Designing a nanobody against an acidic face of acyl carrier protein

A protein surface that mixes carboxylates with hydrophobic side chains poses a double problem. A binder must cover the nonpolar patches while compensating any charged group that it takes away from water. The target here, acyl carrier protein from Nakaseomyces, presents such a surface, mostly on helices, and the binder is a nanobody. All structures and binding effects described here are computed, and none has been measured.

Target sequence: MFSRLVPRLATRALIPSTVIARPMLVTPMLMRQYSVKSKDEISQKLIEVVKNFVKGESSQNVTADSKFHKDLGLDSLDTVELIVSIEEEFDTEIPDDVADRLTSIRETIDYLASQKN

Starting nanobody: QVQLVESGGGLVQPGGSLRLSCAASGSDISESNNGWYRQAPGKQRELVAHIVSSRRIIYADSVKGRFTISRDNAKNTVYLQMNSLKPEDTAVYYCNERRFVRLGYGGYGGLAYESWGQGTQVTVSS

A model of the two together, with the target as the first chain:
Amino acid sequence: MFSRLVPRLATRALIPSTVIARPMLVTPMLMRQYSVKSKDEISQKLIEVVKNFVKGESSQNVTADSKFHKDLGLDSLDTVELIVSIEEEFDTEIPDDVADRLTSIRETIDYLASQKN
Amino acid sequence: QVQLVESGGGLVQPGGSLRLSCAASGSDISESNNGWYRQAPGKQRELVAHIVSSRRIIYADSVKGRFTISRDNAKNTVYLQMNSLKPEDTAVYYCNERRFVRLGYGGYGGLAYESWGQGTQVTVSS
């Protein structure tokens, strides 16, 4: 269904028209800005999820470009546990073949952003 | 206190099977991540299998297709079924429990505790 993260809206043609009528006149610009903010919002939320998951000094060096193993020291079990935490926080399900390929926060941001549209 | 007690180890010929059990007390295994590690003489402890969630289980490549991890929540027990055993599987097998602080809609805040059993010896030799 419709994003559990973002009750502010709507699908396109698609529609829950019920919440906001008047600002819709700037919809093309808002949609573009919304996509940028949404990716930035995903990045900020994901970094916080990862900071809460990792311990000690590693948590202070978490950035959007951090790699799970190389930069954060996560082994394969840690990484699967982190992915489960991300799924729960974002209320989504990451397919096993995607989860096996995610090696960094950046890749995870990109994946989550691609699912939100 | 969480206590984990392994059983089911022993001596078996190559190609044989064993089933390891890990009985947990002081915790509810349905609320935690549980698994098995092993340590051969002179080697580091290595992951064998781990249940992370109801739909995510990890196996070491060396045991895929031969070992199956499962759990029985009513008995608070985790199992490792080991088939087609090889001499290379000879090790002390340890069960492990990891529980994370729960946040919001079930996200993890950090490791609340990790517990280990005392281990059970598995020896595969002709």
């Amino acid at each position: 269904m419709f994003s559990r993260l973002v009750p502010r809206l709507a699908t396109r043609a698609l529609i829950p028209s019920t919440v906001i009528a008047r600002p819709m006149l700037v919809t093309p610009m808002l949609m573009r800005q919304y996509s940028v903010k949404s990716k930035d919002e995903i990045s900020q939320k994901l970094i916080e999820v990862v900071k809460n998951f990792v311990k000690g000094e590693s948590s202070q060096n978490v950035t959007a470009d951090s790699k799970f193993h190389k930069d954060l020291g996560l082994d394969s079990l840690d990484t699967v546990e982190l992915i489960v935490s991300i799924e729960e926080e974002f209320d989504t399900e990451i397919p096993d073949d995607v989860a096996d390929r995610l090696t960094s926060i950046r890749e995870t941001i990109d994946y989550l952003a691609s699912q939100k549209n | 206190q969480v206590q984990l007690v392994e059983s089911g180890g022993g001596l078996v010929q190559p190609g044989g099977s064993l089933r390891l059990s890990c009985a947990a007390s002081g915790s509810d295994i349905s609320e935690s991540n549980n698994g098995w590690y092993r340590q051969a003489p002179g080697k580091q402890r290595e992951l064998v299998a781990h249940i992370v969630s109801s739909r995510r289980i990890i196996y070491a490549d060396s045991v895929k297709g031969r070992f199956t991890i499962s759990r029985d929540n009513a008995k608070n027990t985790v199992y490792l079924q080991m088939n087609s055993l090889k001499p290379e599987d000879t090790a002390v097998y340890y069960c492990n429990e990891r529980r994370f602080v729960r946040l919001g809609y079930g996200g993890y805040g950090g490791l609340a505790y990790e517990s280990w059993g005392q281990g059970t010896q598995v020896t595969v030799s002709s």

Residues are numbered sequentially along each chain, without an antibody numbering scheme. Each mutant is built on, and compared with, the best design so far, called the parent.

The first mutant is R56→G. In CDR2 of the binder, R56 lies against the target's V80 and V84, forms salt bridges with E87 and D96, and hydrogen bonds to the backbone of I94. Its predicted binding falls short of the parent's, and the mutation is dropped. Glycine holds no lasting contact, and the binder shifts, with its R55 moving onto the two valines. Arginine probably suits this spot because its aliphatic stem covers nonpolar surface while its charged tip reaches the acids.

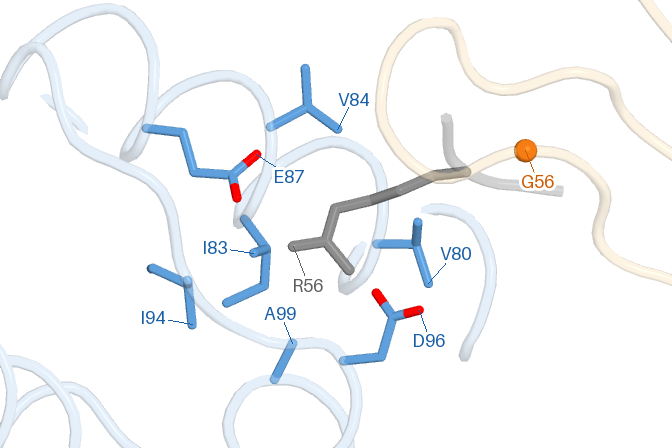
R56→G near the target's V80, V84, E87, I94 and D96, with the old side chain gray, the new one orange and target residues blue. Dashes in these pictures mark polar contacts in a single prediction; the description keeps to bonds found in a majority of the models.

L103→G removes a CDR3 leucine that only grazes the target's N52. With this change, the modelled complex is about as stable as before, so the parent stays. Glycine makes no persistent contact, and a salt bridge from the binder's R102 to the target's E88 disappears. Neither the leucine nor that bridge appears to contribute much.

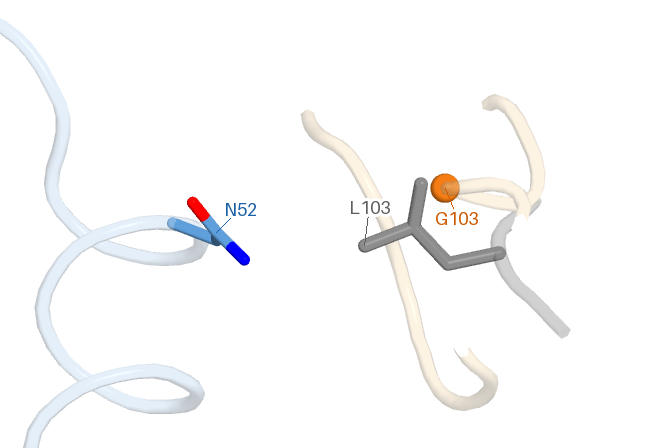
L103→G beside the target's N52.

F100→G removes a CDR3 ring that rests on the target's F53 and E81. Carrying it, the binder is predicted to attach less firmly, and the phenylalanine stays. Glycine replaces neither contact, the pose moves, and the binder's Y108 loses its hold on the target's V84 and its backbone hydrogen bond to S85. The ring likely both covers F53 and helps position the loop.

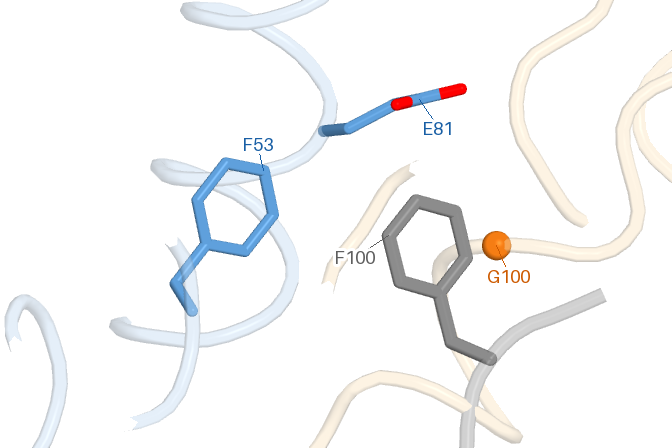
F100→G with the target's F53 and E81.

N33→Q lengthens a CDR1 side chain that hydrogen bonds to the target's E81. Predicted binding drops sharply, and the mutant is discarded. No reliable pose emerges, so the cause is uncertain. Since glutamine offers the same amide one methylene farther out, the position may have little tolerance for extra length.

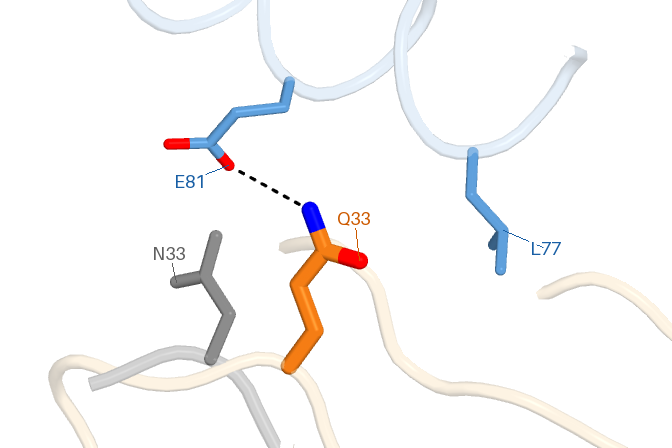
N33→Q near the target's L77 and E81.

Y105→G removes a CDR3 tyrosine that brushes the target's E88. The computed verdict is improved binding, and this mutant becomes the parent. Glycine itself only skims E88 and E89, but the backbone of the binder's G107 gains a hydrogen bond to the target's E89, while the binder's Y108 loses contact with V84. Shedding a bulky, little-used ring may let the loop settle against the acidic helix.

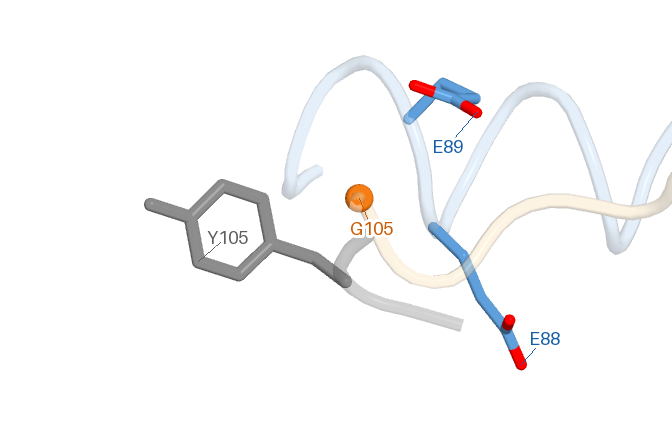
Y105→G beside the target's E88 and E89.

R56→I puts a purely hydrophobic side chain in place of the arginine that spans the target's V80, V84, E87, I94 and D96. Relative to the parent, this makes a poorer predicted binder, and it is set aside. Isoleucine keeps only V80, and in the shifted pose the binder's R98 loses its salt bridge to the target's D78. Together with the glycine result, this suggests that position 56 needs arginine's reach and charge as well as its packing.

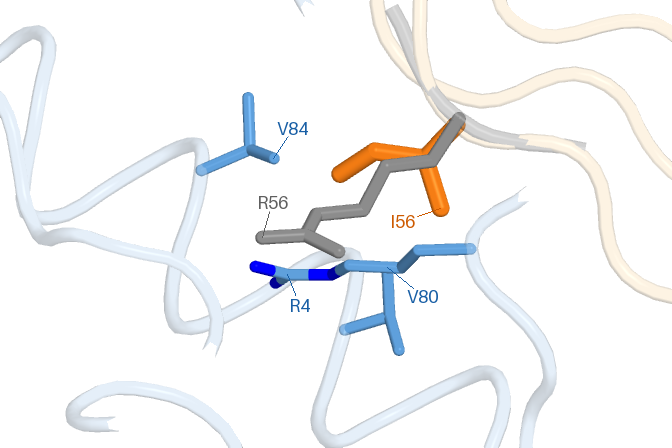
R56→I in an overlay with the target's R4, V80 and V84.

The next mutant combines N33→G, V52→I and G107→D. In the parent, N33 hydrogen bonds to the target's E81, V52 sits on V80, E81 and V84, and the G107 backbone bonds to E89. The variant is predicted to bind far worse and is not kept. It has no trustworthy pose. A lost hydrogen bond, crowding at position 52 and a new carboxylate facing acids are all plausible causes that cannot be separated here.

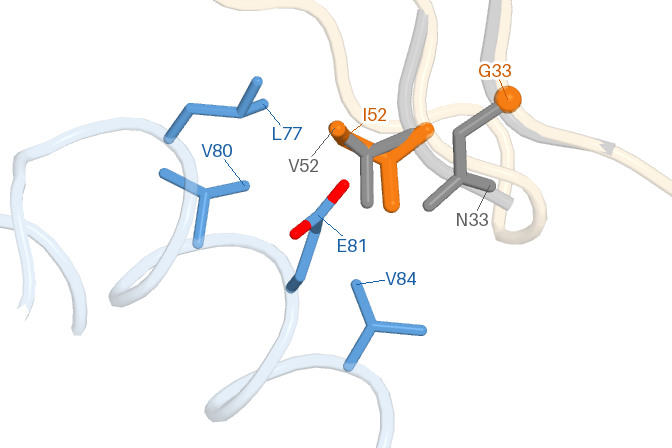
V52→I and N33→G in an overlay with the target's L77, V80, E81 and V84.

L103→T alters a leucine that, in the current parent, leans on the target's N52. The resulting complex is expected to be more stable, and the mutation is carried forward. Threonine hydrogen bonds to the target's E89, and the binder's Y108 regains V84, although its L47 loses L77. Because glycine here made little difference in the earlier parent, the benefit probably comes from the added hydroxyl rather than from removing leucine.

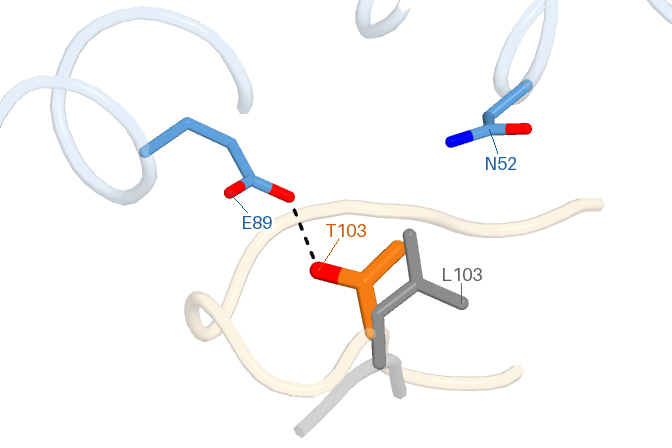
L103→T in an overlay with the target's N52 and E89.

G107→F adds a ring to the glycine whose backbone bonds to the target's E89. The binder is predicted to hold less firmly, so glycine is retained. Phenylalanine does find the target's V49, N52 and E89, but the binder's T103 loses its hydrogen bond and Y108 comes off F53 and E81. The new packing seems to displace more valuable neighbors.

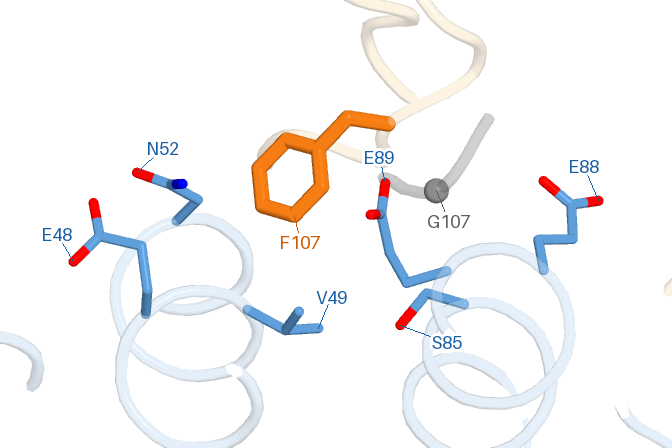
G107→F among the target's V49, N52, S85, E88 and E89.

Y108→K replaces the CDR3 tyrosine that covers the target's F53, E81, V84 and S85 and makes a backbone hydrogen bond to S85. Computed binding goes down steeply, and the parent is unchanged. Lysine finds no stable partner, the pose moves, and the bond from the binder's G107 to the target's E89 is lost. Even on an acidic target, a flexible cation is apparently no substitute for a broad ring.

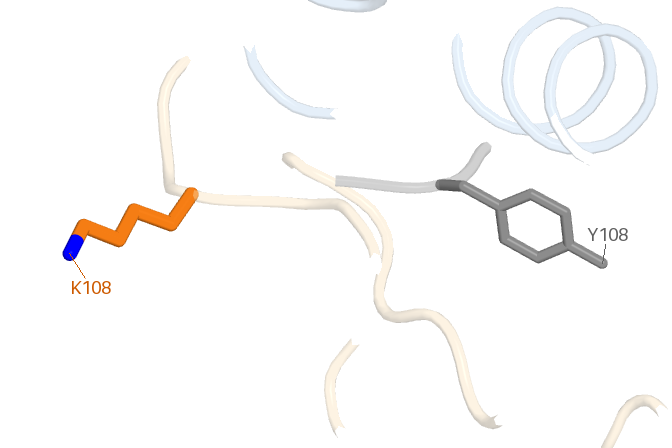
Y108→K in an overlay, with no target residue close enough to be drawn.

S54→F enlarges a CDR2 serine that has no regular contact with the target. The prediction is steady binding, and the mutation is not adopted. Phenylalanine also fails to engage the target, so its hydrophobic surface presumably goes unused.

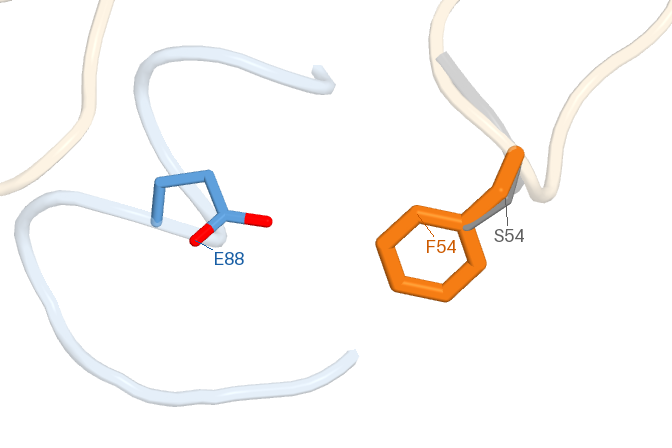
S54→F near the target's E88.

N33→K, H50→Y and R98→Y come together in one mutant. The binder's N33 bonds to the target's E81, H50 touches L77, and R98 lies along L77 while pairing with D78 and E81. The combination makes a much poorer predicted binder and is abandoned. With no dependable pose, no single mutation can be blamed, although removing salt bridges while enlarging neighboring side chains could well disrupt this region.

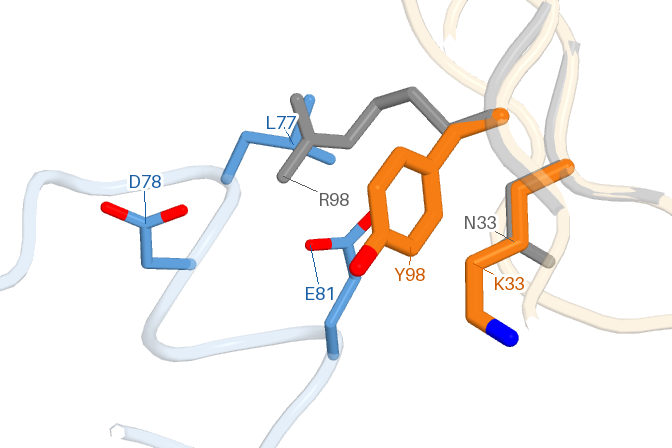
R98→Y and N33→K in an overlay with the target's L77, D78 and E81.

I57→Y changes a CDR2 residue with no sustained target contact. The variant's modelled binding roughly parallels the parent's, and isoleucine stays. Tyrosine gains no lasting contact either, showing that a residue next to interface positions need not take part itself.

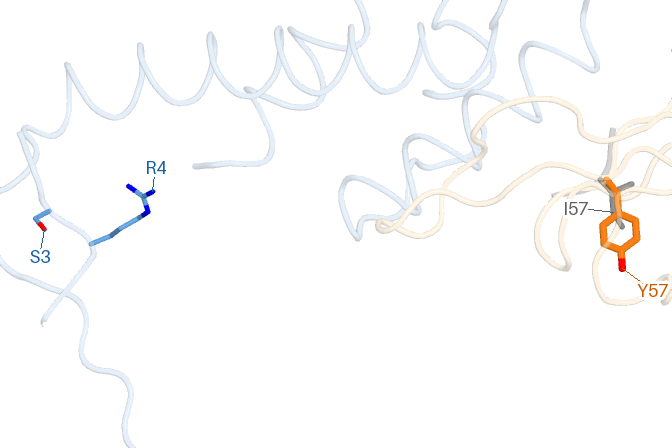
I57→Y near the target's S3 and R4.

Another mutant joins R55→M, I58→L and Y108→W. The binder's R55 touches the target's V84 and pairs with E87 and E88, I58 covers S76, L77 and V80, and Y108 spans F53, E81, V84 and S85. The complex is predicted to be far less stable, and all three mutations are dropped. No credible pose is found, leaving open whether the cause is lost charge, altered shape or both.

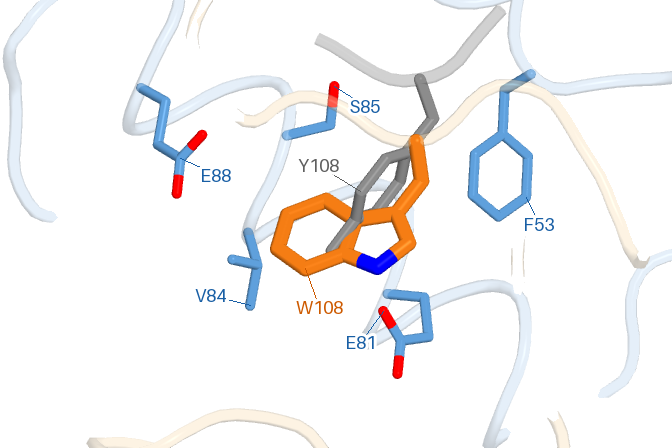
Y108→W among the target's F53, E81, V84, S85 and E88.

F100→H, G110→P and Y113→W all fall in CDR3. F100 rests on the target's F53 and E81, G110 grazes N52 and K55, and Y113 makes no consistent contact. Carrying all three, the binder is expected to attach more firmly, and it becomes the parent. Histidine preserves the ring's packing and adds a hydrogen bond to the target's E81. Proline settles against the target's K55, which loses its bond to the backbone of the binder's G109, and tryptophan stays unengaged. A polar ring and a stiffer loop may each help, but neither is tested alone.

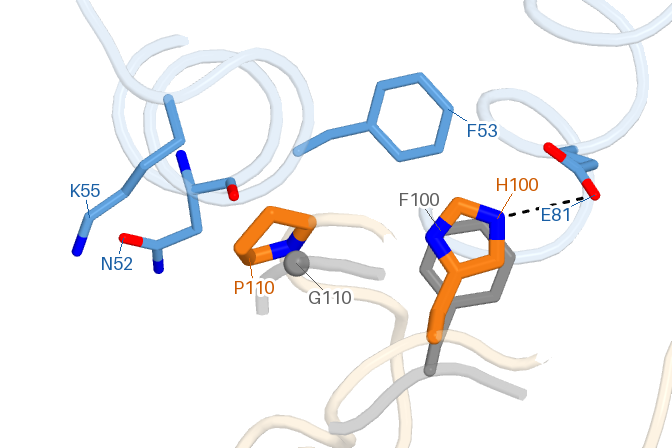
F100→H and G110→P with the target's N52, F53, K55 and E81.

R55→L, R102→K and Y108→E are next applied together. The binder's R55 lies on the target's V84 and E87 and pairs with E87 and E88, R102 now has no steady partner, and Y108 covers F53, E81, V84 and S85. Predicted binding goes down, and the parent stands. Leucine and lysine make no lasting contacts, while glutamate keeps only the backbone bond to S85 and sits close to the target's E88. The binder's I58 also loses L77 and V80. Lost salt bridges, lost packing and charge repulsion could all contribute.

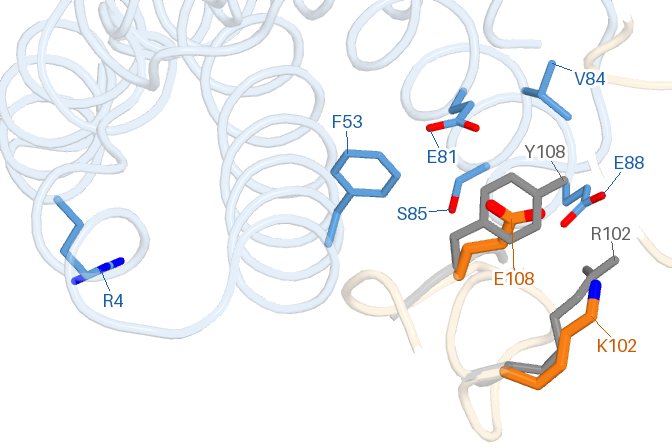
Y108→E and R102→K with the target's F53, E81, V84, S85 and E88.

L111→I swaps one isomer for another at a CDR3 position with no stable target contact. Computed binding is essentially unchanged, and leucine is kept. Isoleucine likewise stays out of the interface, which probably explains the indifference.

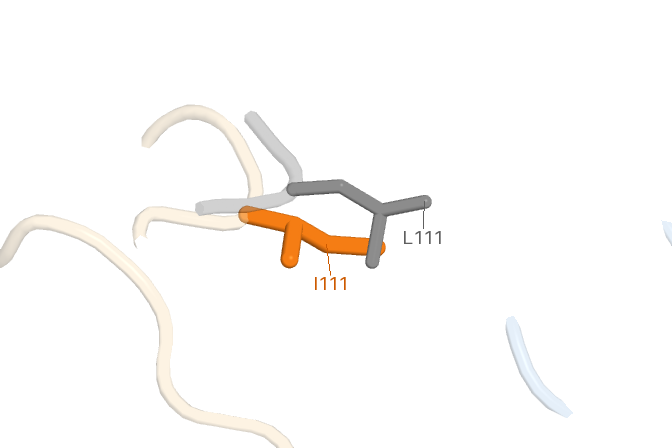
L111→I, with no target residue close enough to be drawn.

The best design overall carries F100→H, L103→T, Y105→G, G110→P and Y113→W, all in CDR3. It is predicted to bind far better than the starting nanobody, and its interface is modelled with confidence.

Final nanobody: QVQLVESGGGLVQPGGSLRLSCAASGSDISESNNGWYRQAPGKQRELVAHIVSSRRIIYADSVKGRFTISRDNAKNTVYLQMNSLKPEDTAVYYCNERRHVRTGGGGYGPLAWESWGQGTQVTVSS

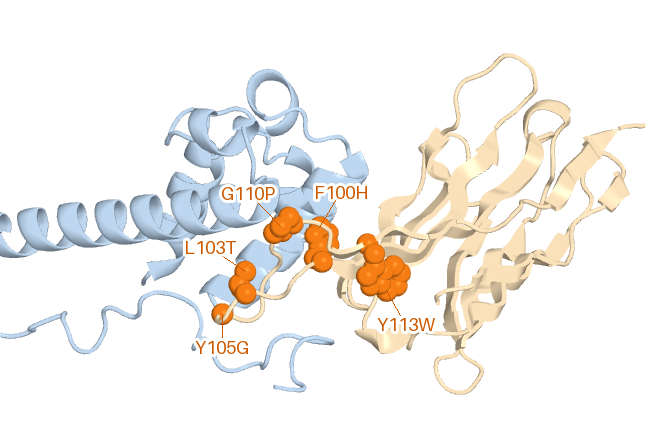
The final complex, with the target pale blue, the binder pale orange and side chains that differ from the start as orange spheres.

For this target, the predictions favor a binder that covers the nonpolar patches with side chains also able to bond to nearby acids. Binder position 56 calls for arginine, crossing the target's V80 and V84 to reach E87 and D96. Positions 100 and 108 call for rings against the target's F53 and E81, with histidine and tyrosine in the best design. Short hydrogen bond donors suit the acids, as with the binder's N33 at E81 and T103 at E89, and glycine is favored at 105 and 107. The binder's R55 and R98 supply further salt bridges, and its H50, V52 and I58 cover the target's L77, V80 and V84, though these five are changed only in combinations.

The predictions disfavor stripping the arginine at 56 or the rings at 100 and 108, lengthening the amide at 33, and adding bulk at 107. Placing carboxylates near the target's E88 and E89 also looks risky, although that evidence comes from combined mutations. Larger side chains at binder positions 54 and 57, which do not engage the target, bring no expected gain.